Researcher: The target is a DUF4258 domain-containing protein from unclassified archaea, or possibly one domain of it, with this sequence: MVVEGHLIKKKMKINDFLDYVKNYDNDSIECTKHTFFRFSDKQINDWMNCEKVKTYIKGNIPLFIGEQNNGCYAVFYQFEQKKAIKIIVDVKPEKIKIVTLYVVDKKSIPKKIK

The starting nanobody is: QVKLEESGGGLVQAGGSLRLSCAASGRTFSISMRGWFRQTPGKERELVAAIFLYSPVTHYADSVKGRFTISRDNAKSTVYLQMNSLKPEDTAVYYCAALSLSEGKTYWGPGTQVTVSS

How does it sit?

Modeller: All structures and outcomes here are computed, with no experiment to confirm them. Numbering runs sequentially along each chain, following no antibody scheme. The nanobody's Met33, Phe37, Ala50, Ala97, Leu99 and Thr106 surround target Trp47. Its CDR2 lies against the target's Lys52–Gly59 helix and Gln78–Gln81 stretch, while CDR3 hydrogen-bonds to target Gln43 and Glu80.

Researcher: What does Tyr54→Asn + Lys105→Arg do in the nanobody?

Modeller: Tyr54, in CDR2, lies along target Gln78–Gln81; Lys105, in CDR3, grazes Gln43. The variant ranks far worse, with no reliable pose. Losing the broad ring may matter more than exchanging positive side chains.

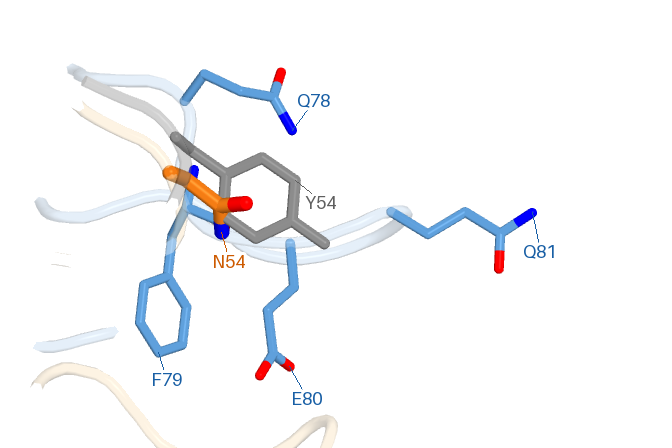
Tyr54→Asn beside Gln78–Gln81, with the old side chain gray, the new orange and target residues blue. The close-ups each come from a single predicted structure, whose polar contacts are dashed; the text follows the consensus of the predictions, so the two can differ.

Researcher: And Gly35→Ile + Tyr54→Lys?

Modeller: Gly35, in CDR1, just reaches target Trp47, and Tyr54 covers Gln78–Gln81. This is a much poorer predicted binder, without a convincing placement. Crowding near Trp47 or losing the ring could explain it.

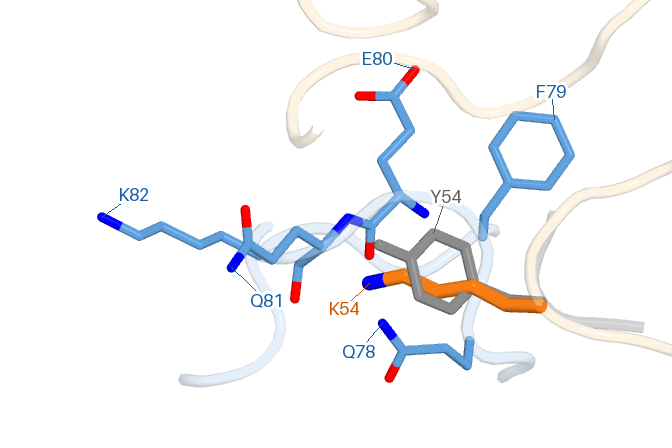
Tyr54→Lys, overlaid on the earlier pose, near target Gln78–Lys82.

Researcher: What about Ser100→Arg + Leu101→Trp, in CDR3?

Modeller: Ser100 skims target Glu80; Leu101 rests on Phe39, Phe79 and Val103, its backbone bonded to Glu80. The pair is predicted to be very harmful. Trp101 adds target Met48, but the nanobody's Phe29 leaves Gln81 and Ser102 loses its backbone bond to Glu80. Extra bulk may displace the loops.

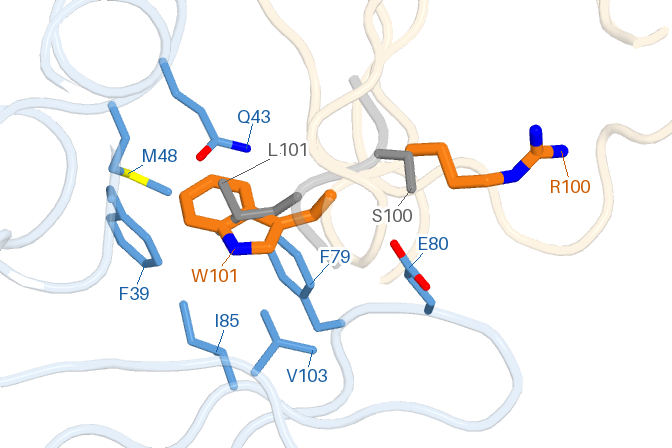
Leu101→Trp + Ser100→Arg with target Phe39, Met48, Phe79 and Glu80.

Researcher: Ser102→Phe + Gly104→Asp?

Modeller: In CDR3, Ser102 hydrogen-bonds to target Glu80, and Gly104's backbone to Gln43. The design ranks worse. Phe102 meets target Lys83 and Val103, and Asp104 bonds to Ser40, but the original bonds vanish, as does Leu101's to Glu80. The new contacts apparently cannot compensate.

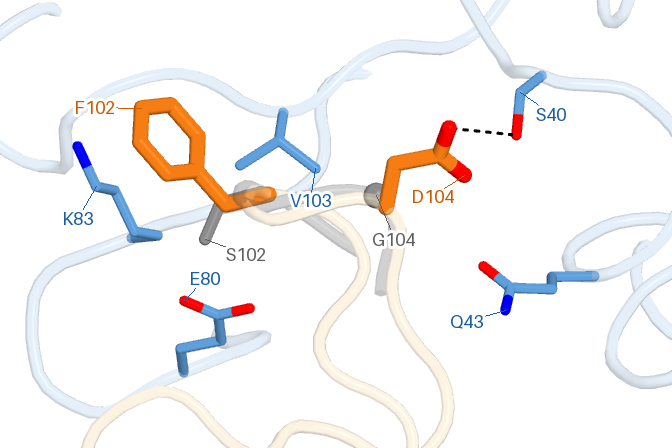
Ser102→Phe + Gly104→Asp among target Ser40, Gln43, Glu80 and Lys83.

Researcher: How does Arg34→Gln + Leu99→Pro fare?

Modeller: Arg34, in CDR1, brushes target Trp47, while Leu99 presses against it. The variant is less likely to bind, by the model. Pro99 keeps that contact, but backbone bonds to target Glu80 and Gln81 go, perhaps because proline reshapes CDR3.

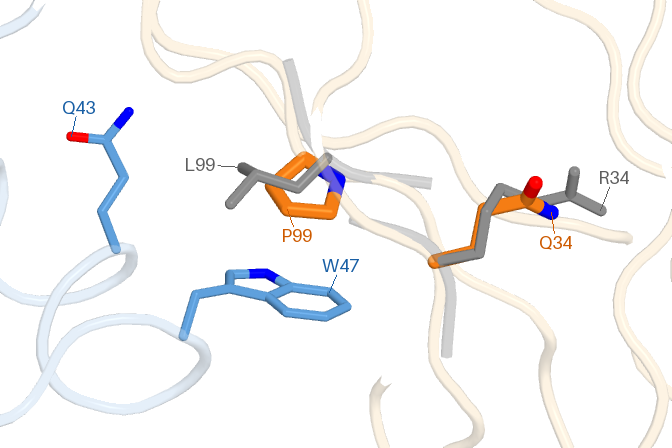
Leu99→Pro + Arg34→Gln near target Gln43 and Trp47.

Researcher: And Phe52→Tyr + Leu101→Phe?

Modeller: Phe52, in CDR2, touches target Tyr56 and Phe79; Leu101 touches Phe39, Phe79 and Val103. This ranks better and becomes the incumbent. Those contacts persist, Phe101 adds target Gln43, and the nanobody's Ser55 bonds to Asn60, though Gly104's bond disappears. A phenyl ring may fill the hydrophobic patch more fully, but either replacement could be responsible.

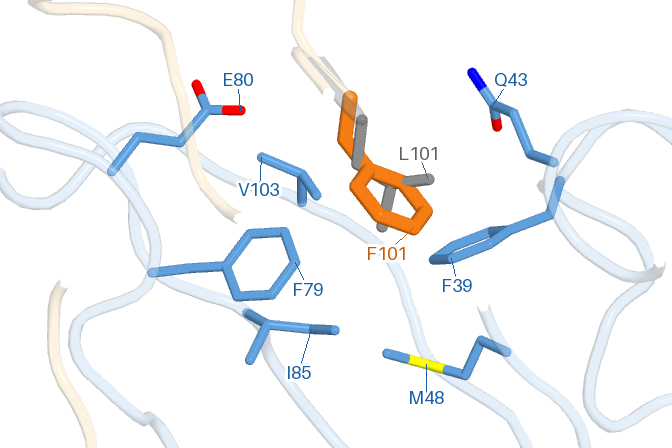
Leu101→Phe among target Phe39, Gln43, Phe79 and Val103.

Researcher: From there, Tyr52→Arg + Val57→Tyr?

Modeller: Tyr52 sits on target Tyr56 and Phe79, and Val57 on the helix at Thr55, Tyr56 and Gly59. The result ranks far worse and has no dependable pose. Charge may suit the aromatic patch poorly, or tyrosine may crowd the helix.

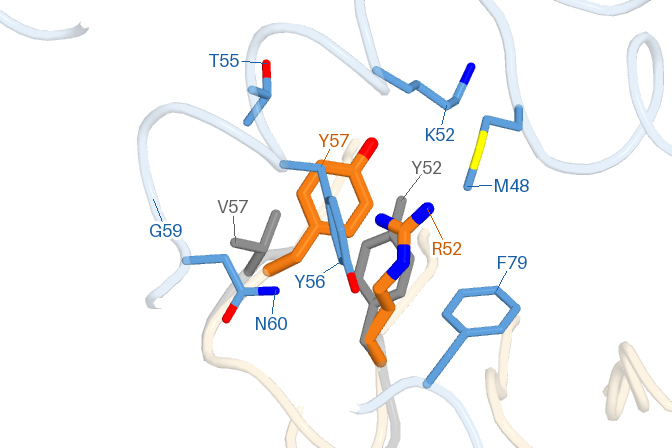
Val57→Tyr + Tyr52→Arg, superimposed on the earlier pose, by target Thr55, Tyr56 and Phe79.

Researcher: Ala98→Leu + Phe101→Leu?

Modeller: Ala98, in CDR3, hardly reaches target Trp47; Phe101 occupies the Phe39–Phe79 patch. Together they are predicted to be very harmful, leaving the placement uncertain. Leucine at 101 allowed a pose initially, so bulk at 98 is suspect.

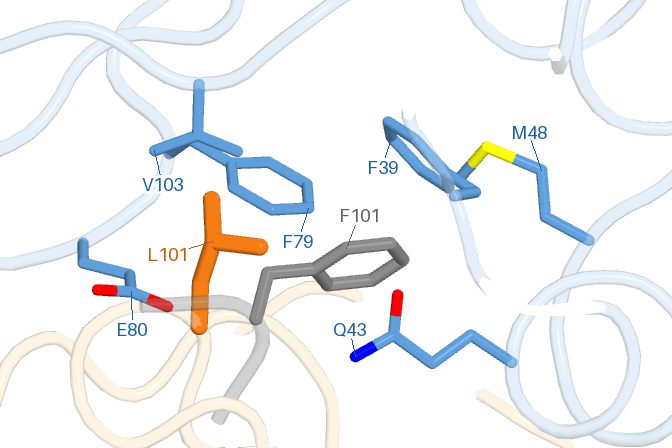
Phe101→Leu, laid onto the earlier pose, near target Phe39, Phe79 and Val103.

Researcher: What of Ser30→Arg + Tyr52→Leu?

Modeller: Ser30, in CDR1, grazes target Glu80, and Tyr52 meets Tyr56 and Phe79. Binding is much less likely, by the model, and no clear pose emerges. Position 52 may need a ring against those aromatic partners.

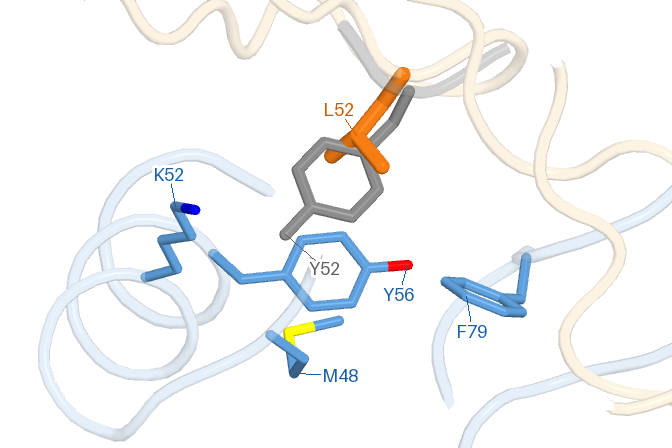
Tyr52→Leu beside target Met48, Tyr56 and Phe79.

Researcher: Arg34→Met + Gly104→Arg?

Modeller: Arg34 touches target Trp47 only lightly, as Gly104 now does Gln43. This is a better predicted binder and the new incumbent. Met34 stays marginal, while Arg104 hydrogen-bonds to the backbone of target Arg38. Leu99 and Phe101 gain target Ile44, Phe101 leaves Gln43, and Thr106 bonds to Gln43's backbone. Arginine's reach may secure CDR3, though Met34 could contribute.

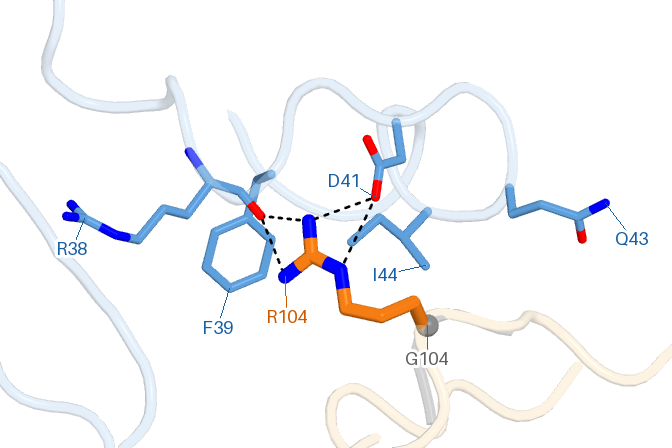
Gly104→Arg near target Arg38, Phe39, Gln43 and Ile44.

Researcher: On that design, Tyr54→Ile + Ser102→Ala?

Modeller: Tyr54 spans target Gln78–Gln81, and Ser102 bonds to Glu80. The variant ranks far worse, lacking a trustworthy pose. Isoleucine has no flat ring and alanine no hydroxyl; either loss could matter.

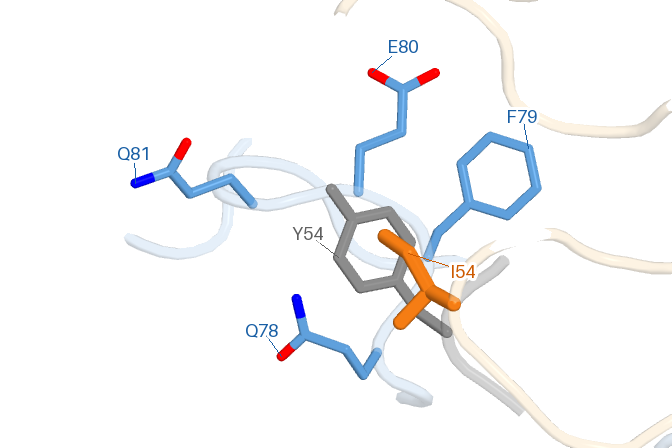
Tyr54→Ile alongside target Gln78–Gln81.

Researcher: And Gly35→Val + Thr106→Asn?

Modeller: Gly35 skims target Trp47; Thr106, in CDR3, lies against it and hydrogen-bonds to both it and Gln43. This is a much poorer predicted binder. Val35 gains packing on Trp47, but Asn106 holds no lasting contact and the nanobody's Ala97 loses Trp47. Valine may nudge the tryptophan out of its niche.

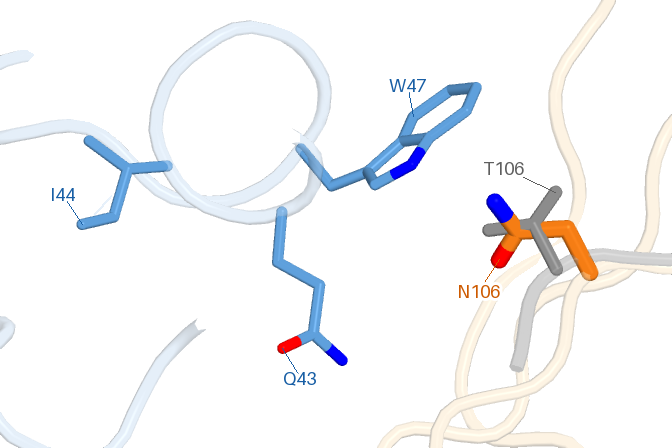
Thr106→Asn near target Gln43, Ile44 and Trp47.

Researcher: Leu99→Phe + Ser102→Ala?

Modeller: Leu99 nestles against target Ile44 and Trp47, while Ser102 holds Glu80. The pair is predicted to be very harmful, and the pose is unresolved. Phenylalanine may be too large, or the missing hydroxyl may loosen CDR3.

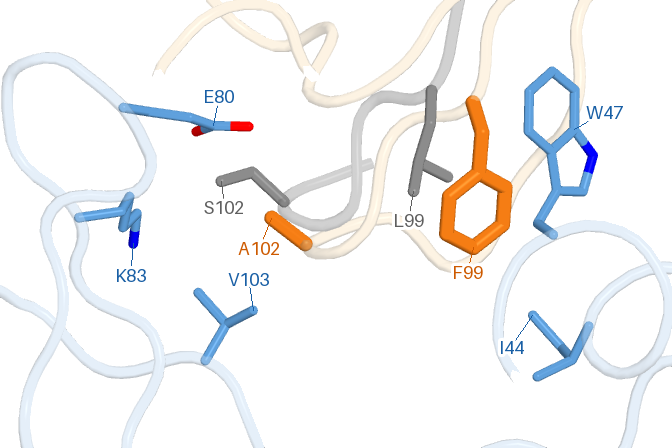
Leu99→Phe + Ser102→Ala with target Ile44, Trp47 and Glu80.

Researcher: How about Ala50→Leu + Ser102→Trp?

Modeller: Ala50, in CDR2, abuts target Trp47, and Ser102 bonds to Glu80. This ranks far worse, with no credible placement. Both add bulk where space may be tight, and serine's hydroxyl is lost again.

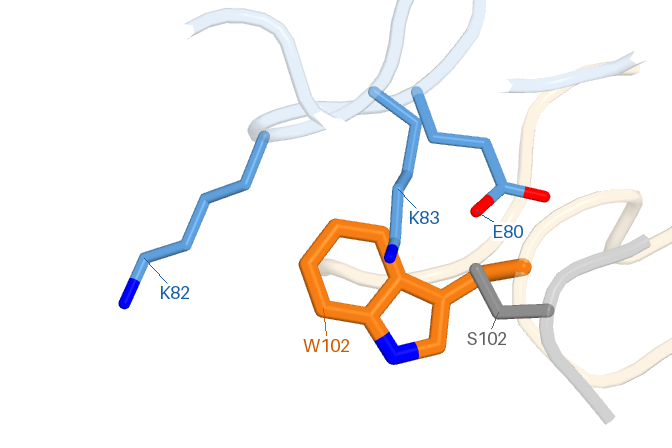
Ser102→Trp, overlaid on the earlier pose, near target Glu80, Lys82 and Lys83.

Researcher: Phe29→Tyr + Tyr54→Phe?

Modeller: Phe29, in CDR1, leans on target Gln81, and Tyr54 on Gln78–Gln81. The pair is predicted to be harmless, ranking about level, so the incumbent stays. Tyr29 only brushes Gln81, but Phe54 keeps all of tyrosine's partners, suggesting that the ring matters more than the hydroxyl.

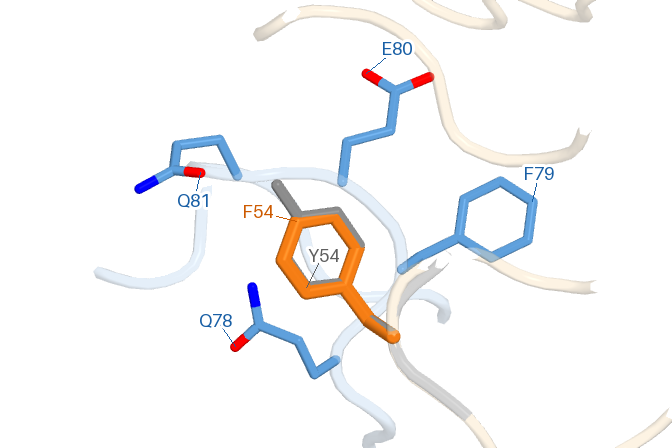
Tyr54→Phe against target Gln78–Gln81.

Researcher: And Tyr52→Phe + Phe101→Leu, restoring the starting residues?

Modeller: Tyr52 now touches target Met48, Tyr56 and Phe79; Phe101 touches Arg38, Phe39, Ile44, Phe79 and Val103. The reversal is a much poorer predicted binder. Phe52 loses Met48, and Leu101 loses Arg38 and Ile44. Fuller coverage seems valuable, though the individual shares remain unknown.

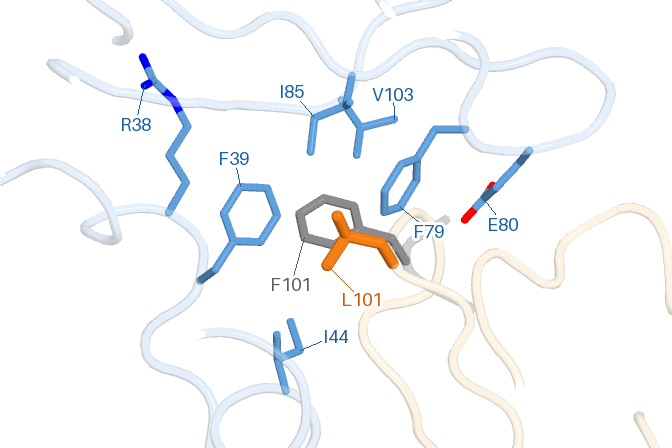
Phe101→Leu among target Arg38, Phe39, Ile44 and Phe79.

Researcher: Gly35→Trp + Pro56→Arg?

Modeller: Gly35 lies just beside target Trp47; Pro56, in CDR2, grazes Gly59 and Asn60. The variant is far less likely to bind, by the model, and its position is uncertain. As with isoleucine and valine, position 35 may lack room, although removing proline could also relax CDR2.

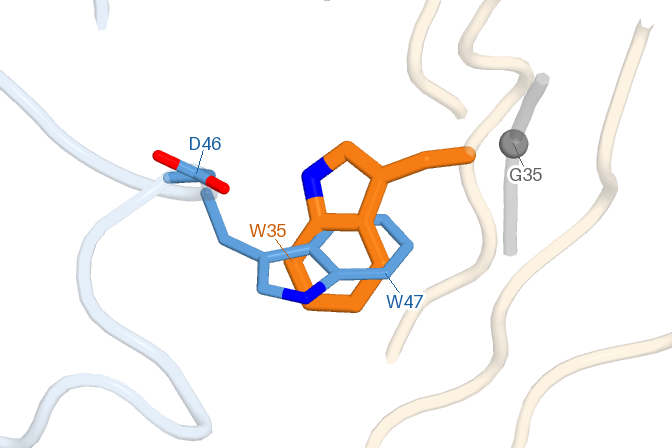
Gly35→Trp, superimposed on the earlier pose, by target Asp46 and Trp47.

Researcher: Ser32→Tyr + Leu99→Gln?

Modeller: Ser32, in CDR1, contacts target Phe79 and Glu80, and Leu99 contacts Ile44 and Trp47. This ranks far worse, without a reliable pose. Tyrosine may crowd the strand, and polar glutamine probably suits leucine's greasy neighbours poorly.

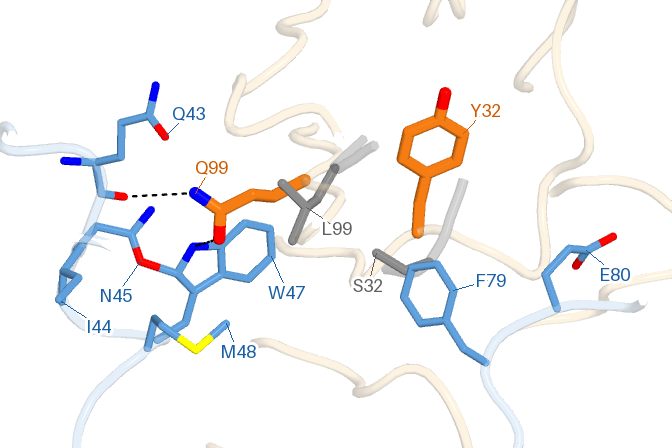
Leu99→Gln + Ser32→Tyr with target Ile44, Trp47, Phe79 and Glu80.

Researcher: Phe101→Trp + Lys105→Ser?

Modeller: Phe101 fills the patch around target Phe39 and Phe79; Lys105 skims Gln43 and Ile44. The design ranks worse. Trp101 keeps most partners but loses Arg38, and Ser105 only grazes Gln43. Tryptophan may fit less neatly, though losing lysine could also count.

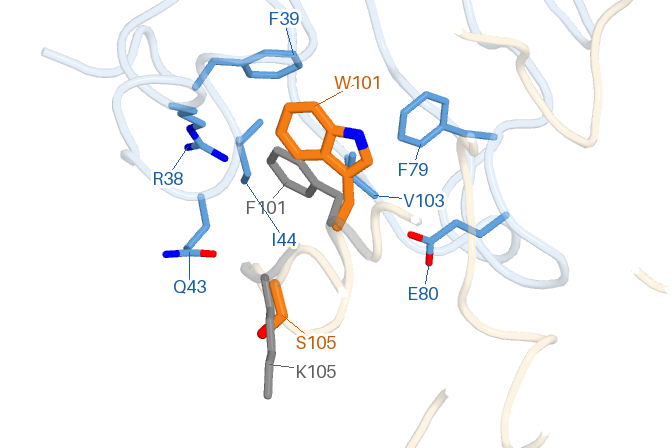
Phe101→Trp + Lys105→Ser near target Arg38, Phe39, Gln43 and Phe79.

Researcher: Which design is best overall?

Modeller: The incumbent, carrying Arg34→Met + Phe52→Tyr + Leu101→Phe + Gly104→Arg. It ranks far better than the start, with a confidently predicted interface that includes a salt bridge from its framework Arg45 to target Asp46. Its sequence is: QVKLEESGGGLVQAGGSLRLSCAASGRTFSISMMGWFRQTPGKERELVAAIYLYSPVTHYADSVKGRFTISRDNAKSTVYLQMNSLKPEDTAVYYCAALSFSERKTYWGPGTQVTVSS

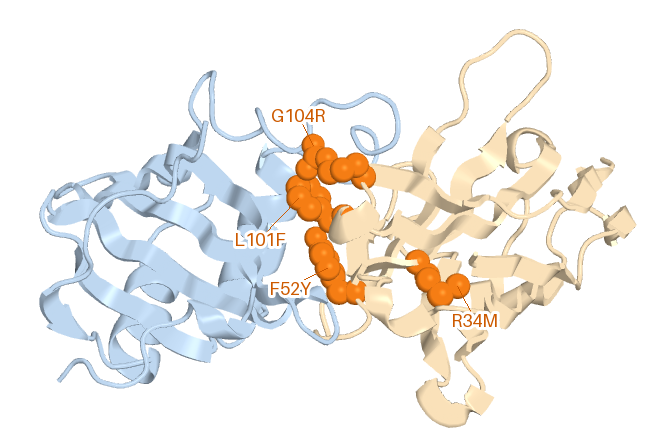
The final complex, target pale blue and nanobody pale orange, with side chains differing from the start as orange spheres.

Researcher: So what does this target want?

Modeller: Every round pairs replacements, so preferences at single positions are inferences. The predictions favor a snug niche for target Trp47, formed by the nanobody's small Gly35 and Ala50, hydrophobic Leu99 and hydrogen-bonding Thr106. They favor aromatic rings around target Phe79: tyrosine at 52, tyrosine or phenylalanine at 54, and phenylalanine at 101. In CDR3 they favor Ser102 bonding to target Glu80, and Arg104, alongside Met34, reaching the backbone of target Arg38. They disfavor extra bulk around Trp47, non-aromatic residues at 52 or 54, leucine or tryptophan at 101, and giving up the serine at 102.